# Fitting a nanobody to a helical face of lysozyme

The site on lysozyme posed a mixed chemical problem: exposed aromatic and aliphatic side chains lay among arginines and aspartates. A binder had to cover the greasy surface without stripping water from charges it could not pair.

Target sequence: MTLDQITDYALRPAMALLPARMDTSEARCMLLAIGLQESRFVHRRQIGGPARGFWQFEKGTPASRGGVWGVFLHAASRDWLTALCRARGVAVDPDAIHAALEHDDVLAAGVARLLLWTDPKALPPVGETNAAWALYLRTWRPGKPKPDSWPTLYQQAVAAVRARADRSATHVAAMD

Starting nanobody (VHH): EVQLVESGGGLVQAGGSLRLSCVASGITISDALLAWYRQPPGNERDWVATIWRDIKFYADSVKGRFTVSRDNAKNTLYLQMNSLEPEDTATYYCWDTDRDIWGQGTLVTVSS

Modelled complex:
Amino acid sequence: MTLDQITDYALRPAMALLPARMDTSEARCMLLAIGLQESRFVHRRQIGGPARGFWQFEKGTPASRGGVWGVFLHAASRDWLTALCRARGVAVDPDAIHAALEHDDVLAAGVARLLLWTDPKALPPVGETNAAWALYLRTWRPGKPKPDSWPTLYQQAVAAVRARADRSATHVAAMD
Amino acid sequence: EVQLVESGGGLVQAGGSLRLSCVASGITISDALLAWYRQPPGNERDWVATIWRDIKFYADSVKGRFTVSRDNAKNTLYLQMNSLEPEDTATYYCWDTDRDIWGQGTLVTVSS
């Protein structure tokens, strides 16, 4: 899927189910960049492994506090995860949520947004490539980070967010 | 100051039952995310059960045998353990997940 399709079909519907303050250019940049890094927005299922959805969530465990369990266990995200699941018709159950991430991109985007919400720091300003990488590492904690791809993928996400902001403004050629 | 105090541990025969209690002070437990963990001798702490509001989760190894509950009036978390097995032998801890506060533990020994 293209970044515009992900924005229209996953990010915007997910953000509509969350508080308005969670929907920022900074958040959209992070979600697009992480999705590109994790799946290229091509794969929703890890072959031979436990990761599911475009943001490649594992179920996690209560002990590891990772994955879906981590979003549930964190006080800042727990109530919003509950509301999100109810809106998507998914039981508030890490097993049910994890299974649904493979087929519900709106739920997957919302869970990914809530994982970023658990981080105590403000989201990096749009274009801050190194700060965005650090946030990704803190929140997704990839077992084998691939830093060489990040600058290119992050810049694609930034370009997509900026292009949509320009289209949303009233300054387009249609004024003629 | 928040404190969690476990009790109800002891020696029990395989197939028996015990009820553990965790009395909380310094917090109201009605909206807390609370968990039971256990540490078998010489091993890491393992998750047993979690309760938040009316939502309960169990480790696969205890499903159908253990029940977590709470009494808000007594500010107490419970773990009902039925059909106990020797593998359930451990020190059992309650945990306030949001505050990262652990109790001191109560020892459960299941003899064969």

All structures and binding outcomes here were computational predictions, and none came from an experiment. Numbering ran sequentially along each chain, not by an antibody scheme.

In the starting model, binder Leu33, Trp47, Trp52, Ile55 and Phe57 covered a patch that included target Trp69, Phe72, Leu73 and Val92. Binder Arg53 and Asp98 supplied salt bridges. Each trial mutated the incumbent, the best design up to that point.

## 1. p.Leu33Trp and p.Arg53Asn

Binder Leu33, in CDR1, rested against target Phe72, Leu73 and Arg78, while binder Arg53, in CDR2, formed a salt bridge with target Asp79. With both mutated, the modelled interaction got weaker, and the incumbent stayed. No reliable pose emerged. Added bulk, lost charge or both could have been responsible.

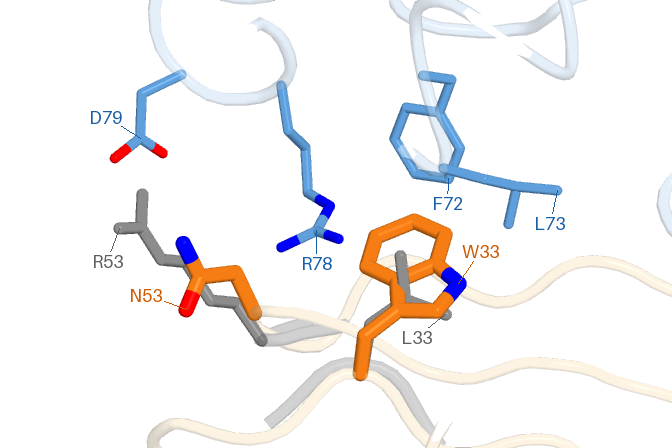
p.Leu33Trp and p.Arg53Asn overlaid on the earlier pose, with old side chains gray, new ones orange, and target Phe72, Leu73, Arg78 and Asp79 blue. Only one of the repeated predictions is pictured each time, with dashes for its possible hydrogen bonds; only those that persist from model to model count as bonds in the text.

## 2. p.Trp52Asp

The indole of binder Trp52, in CDR2, lay against target Phe72, Arg78 and Asp79. Aspartate was predicted to impair binding and was not kept. The variant could not be placed with confidence. It probably lost a broad packing surface while bringing a negative charge near target Asp79.

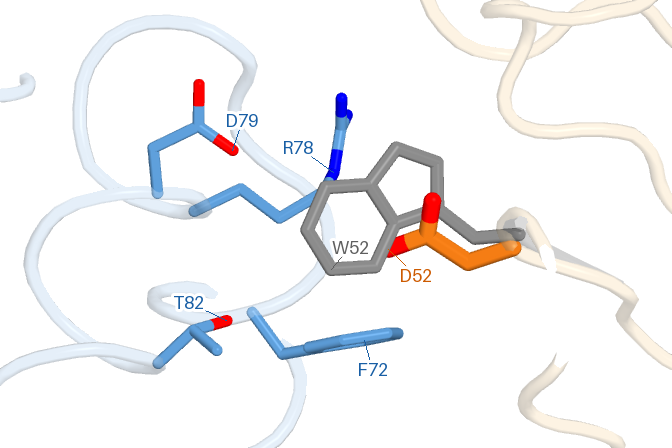
p.Trp52Asp on the earlier pose, beside target Phe72, Arg78, Asp79 and Thr82.

## 3. p.Asp98Gln

In CDR3, binder Asp98 paired with the positive charge of target Arg78. Glutamine weakened the modelled interaction, so aspartate remained. The new geometry was uncertain, but a longer, neutral amide was plausibly a poor substitute for the carboxylate.

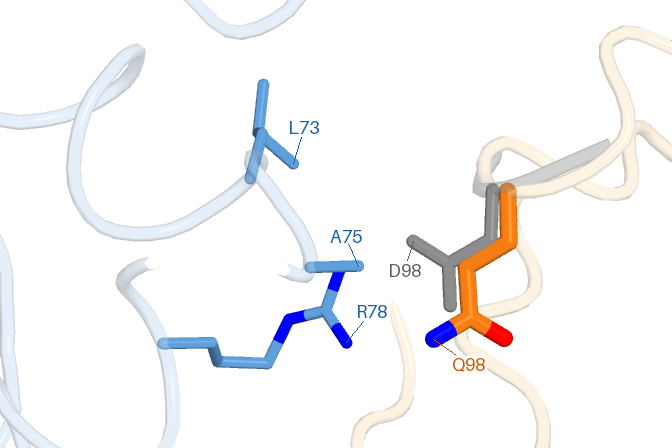
p.Asp98Gln on the earlier pose, near target Leu73, Ala75 and Arg78.

## 4. p.Asp98Gly

This mutation removed the binder side chain that bridged to target Arg78. Predicted binding was impaired, and the incumbent stood. No dependable contacts could be read. Loss of the ion pair was the simplest explanation, perhaps compounded by a more flexible CDR3.

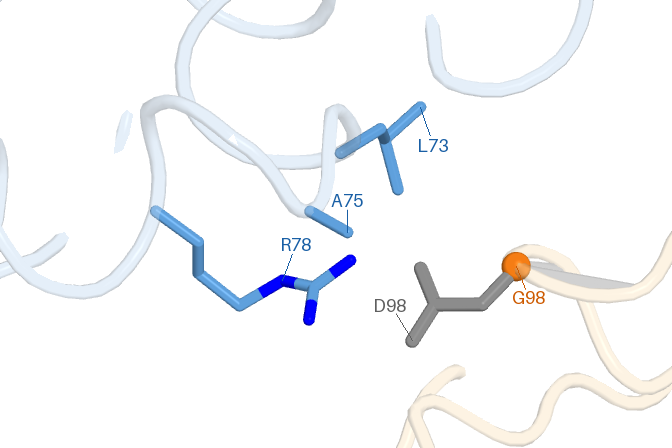
p.Asp98Gly superimposed on the earlier pose, with target Leu73, Ala75 and Arg78.

## 5. p.Phe57Gln

Binder Phe57, in CDR2, touched target Trp69, Phe72, Asp93 and Pro94. The modelled interaction got stronger with glutamine, and this variant became the incumbent.

Gln57 still leaned on target Trp69 and Pro94, gave up Phe72, and hydrogen-bonded to Asp93. Elsewhere, binder framework Lys63 gained a salt bridge to target Asp95. A slimmer, more flexible side chain may have suited this spot better than a rigid ring, with the new polar contacts possibly helping.

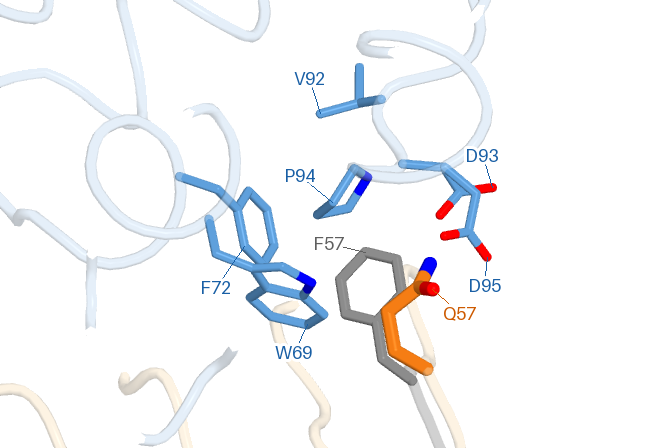
p.Phe57Gln among target Trp69, Phe72, Val92, Asp93, Pro94 and Asp95.

## 6. p.Leu33Glu

Glutamate replaced the binder leucine that sat on target Phe72, Leu73 and Arg78. The mutation was predicted to impair binding severely and was dropped. There was no trustworthy pose. Burying a carboxylate against nonpolar groups likely cost more than the nearby arginine could repay.

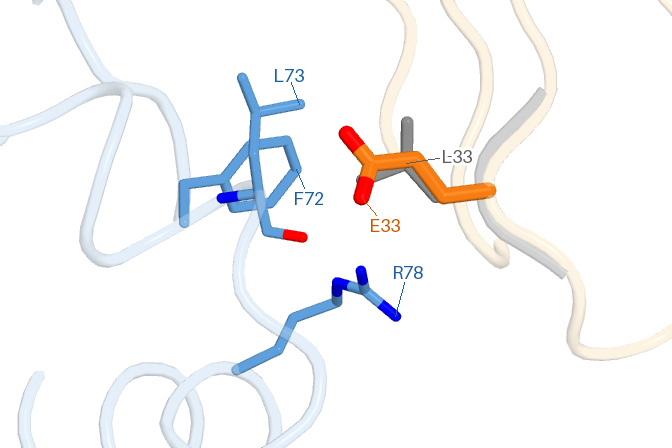
p.Leu33Glu on the earlier pose, facing target Phe72, Leu73 and Arg78.

## 7. p.Arg53Leu

Binder Arg53, the salt-bridge partner of target Asp79, became leucine. The modelled interaction got much weaker, and arginine was retained. Although the complex was poorly defined, a likely cause was that the target's carboxylate had lost its countercharge.

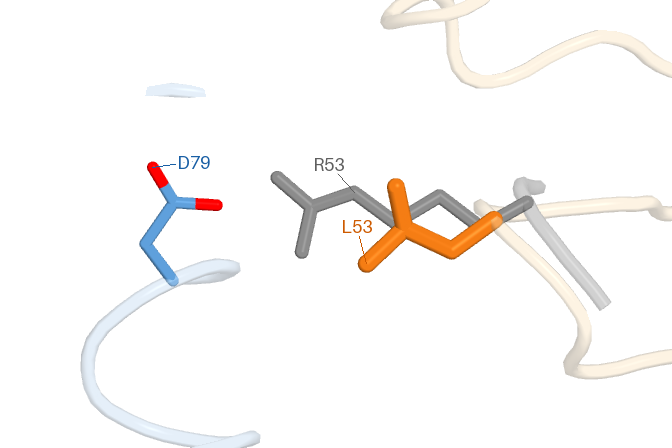
p.Arg53Leu shown with target Asp79.

## 8. p.Asp98Trp

Tryptophan took the place of binder Asp98, which had paired with target Arg78. Predicted binding was greatly impaired, leaving the incumbent unchanged. The model settled on no convincing arrangement. Glutamine, glycine and tryptophan all lacked the negative charge, suggesting a shared cause, and the indole may also have crowded the site.

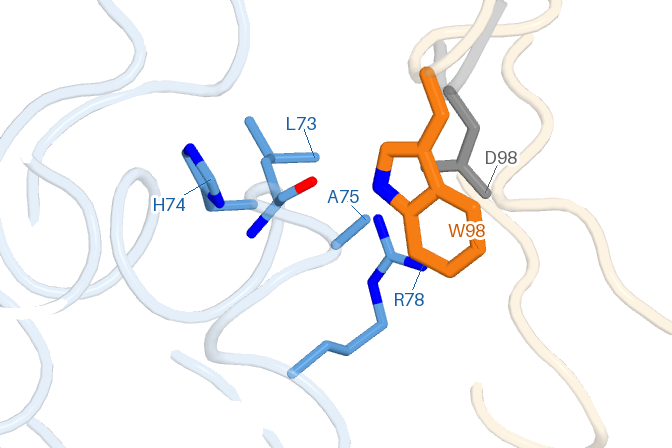
p.Asp98Trp overlaid on the earlier pose, near target Leu73, His74, Ala75 and Arg78.

## 9. p.Thr97Asn

Binder Thr97, in CDR3, made only glancing contact with target Arg65 and Arg78. Asparagine was predicted to improve binding greatly, and it joined Gln57 in the incumbent.

Asn97 hydrogen-bonded to target Arg65 and to the backbone of target Leu73. An asparagine amide reaches farther than a threonine hydroxyl and has separate donor and acceptor groups, which probably let it engage both partners.

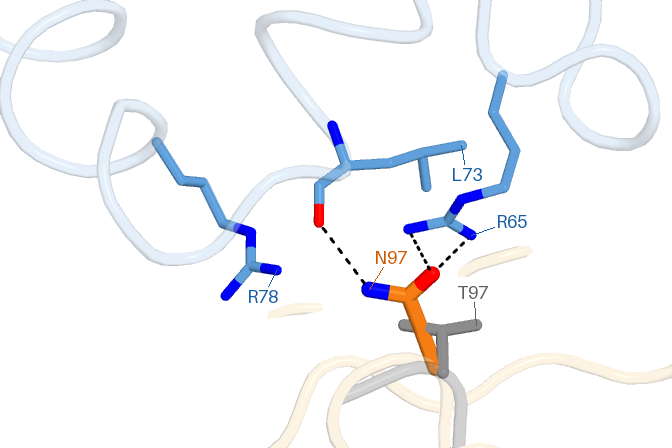
p.Thr97Asn with target Arg65, Leu73 and Arg78.

## 10. p.Leu33Ala and p.Asn97Thr

Binder Leu33 contacted target Phe72, Leu73 and Arg78, and binder Asn97 bonded to target Arg65 and the Leu73 backbone. Mutating both made the modelled interaction much weaker, and neither change was kept. The pose was unreliable. Given trial 9, the return to threonine probably contributed, so any cost of alanine's smaller surface could not be separated out.

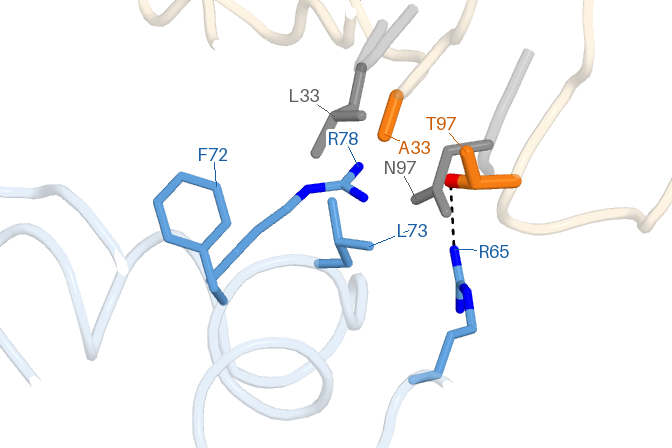
p.Leu33Ala and p.Asn97Thr with target Arg65, Phe72, Leu73 and Arg78.

## 11. p.Leu33Ile

The binder leucine against target Phe72, Leu73 and Arg78 was exchanged for its isomer. The modelled interaction weakened sharply, and the incumbent held.

Ile33 touched the same residues, and binder Thr50 even gained contact with target Trp69, so the contacts did not explain the loss. Branching closer to the backbone may have disturbed the local fit.

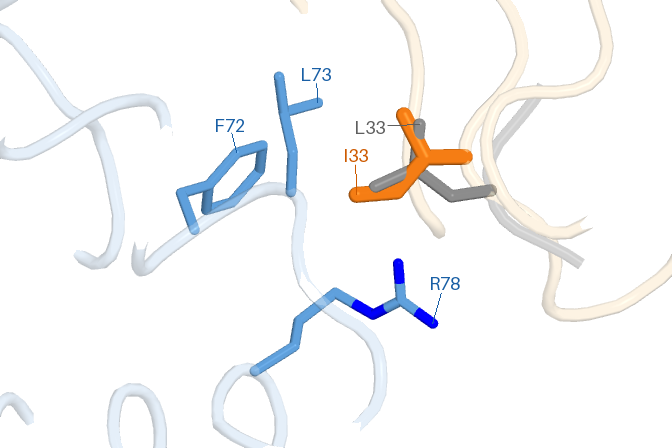
p.Leu33Ile against target Phe72, Leu73 and Arg78.

## 12. p.Leu33Asp

A short acidic side chain went where binder Leu33 met target Phe72, Leu73 and Arg78. It was predicted to impair binding heavily and was discarded. No credible complex was obtained. As with glutamate, a charge was presumably costly to desolvate against this largely nonpolar patch.

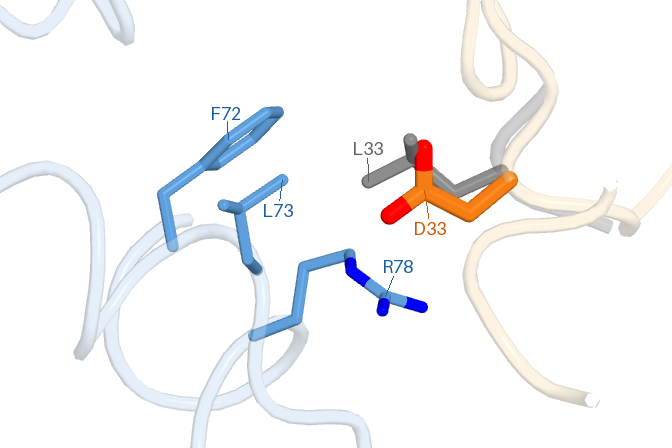
p.Leu33Asp on the earlier pose, beside target Phe72, Leu73 and Arg78.

## 13. p.Lys56Thr and p.Gln57Leu

In the incumbent's CDR2, Lys56 had no persistent target contact, and Gln57 lay on target Trp69 and Pro94, its hydrogen bond to Asp93 no longer evident. With both mutations, the modelled interaction got much stronger, and the pair was carried forward.

Thr56 also lacked a steady partner, whereas Leu57 nestled against target Trp69, Phe72, Asp93 and Pro94. Binder Asp54 gained a salt bridge to target Arg86, although binder Asp60 came near the like-charged target Asp95. Leucine plausibly restored hydrophobic coverage without phenylalanine's bulk, but neither mutation was tested alone, so the gain belonged to the pair.

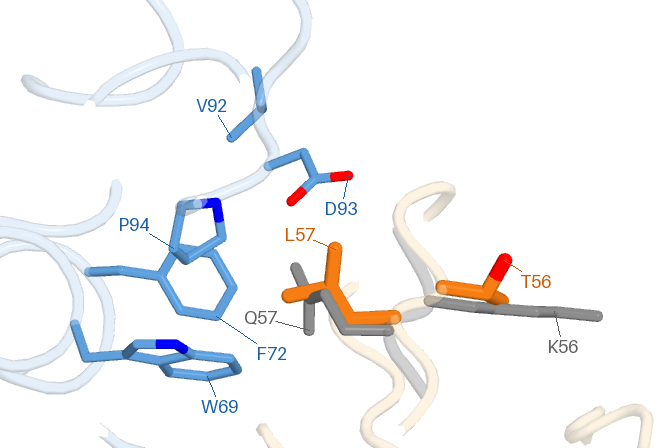
p.Lys56Thr and p.Gln57Leu with target Trp69, Phe72, Val92, Asp93 and Pro94.

## 14. p.Arg53Lys

Lysine replaced binder Arg53 opposite its ionic partner, target Asp79. Predicted binding was essentially unchanged, and the incumbent kept arginine. Lys53 preserved the salt bridge. Set beside the leucine result, this suggested that positive charge mattered more than the group carrying it.

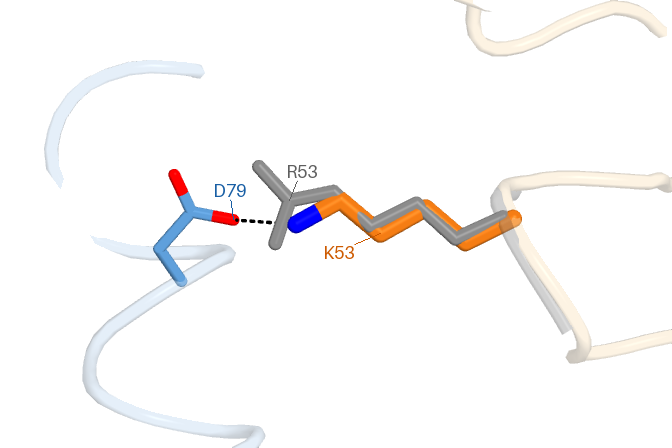
p.Arg53Lys opposite target Asp79.

## 15. p.Ile55Val

Binder Ile55, in CDR2, touched target Phe72 and Val92 in the incumbent. With valine, the modelled interaction stayed about level, and isoleucine remained. Val55 kept the contact with Val92 but no longer reached Phe72, implying that the extra carbon contributed little.

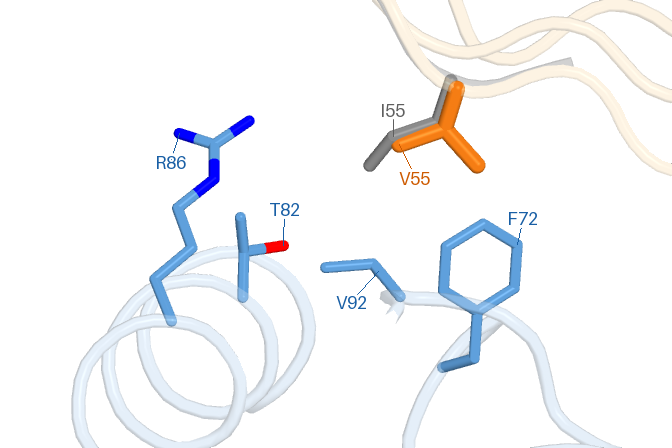
p.Ile55Val among target Phe72, Thr82, Arg86 and Val92.

## 16. p.Leu33Phe

An aromatic side chain replaced binder Leu33 beside target Phe72, Leu73 and Arg78. The modelled interaction got weaker, and the mutation was not adopted. Phe33 had the same neighbours, so the contacts gave no explanation. The position appeared sensitive to shape as well as hydrophobicity.

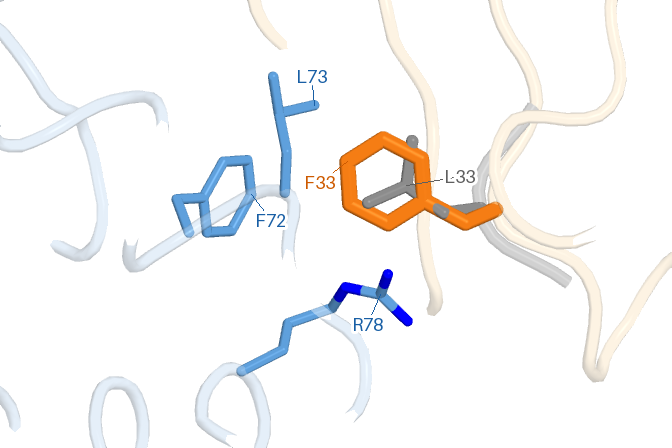
p.Leu33Phe against target Phe72, Leu73 and Arg78.

## The resulting design and the target's preferences

The best design came from trial 13 and was predicted to bind far more strongly than the start, with a confidently modelled interface. It carried p.Lys56Thr, p.Phe57Leu (by way of glutamine) and p.Thr97Asn.

Final sequence: EVQLVESGGGLVQAGGSLRLSCVASGITISDALLAWYRQPPGNERDWVATIWRDITLYADSVKGRFTVSRDNAKNTLYLQMNSLEPEDTATYYCWDNDRDIWGQGTLVTVSS

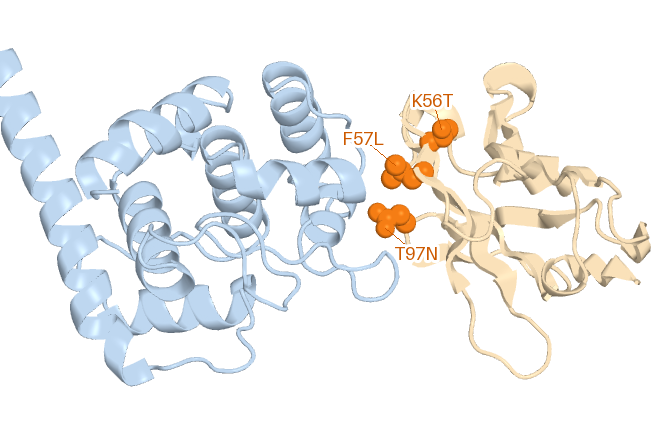
The whole final complex, with lysozyme pale blue, the nanobody pale orange, and side chains that differ from the start as orange spheres.

The predictions favored a closely fitted nonpolar centre. Binder Leu33 and Trp52 covered target Phe72 and Arg78, and framework Trp47, never varied, lay on target Pro62 and Trp69. Binder position 55 accepted isoleucine or valine. At 57, glutamine outperformed phenylalanine, and leucine together with Thr56 did better still.

Around that centre, they favored complementary polar groups on the binder: arginine or lysine at 53 for target Asp79, aspartate at 98 for target Arg78, and asparagine at 97 for target Arg65 and the Leu73 backbone. Binder Asp54 and Lys63 added salt bridges to target Arg86 and Asp95, though their value was not tested directly.

The predictions disfavored removing the charge at binder position 53 or 98, trading Trp52 for aspartate, and replacing Leu33, whether with an acid, an aromatic ring or even isoleucine.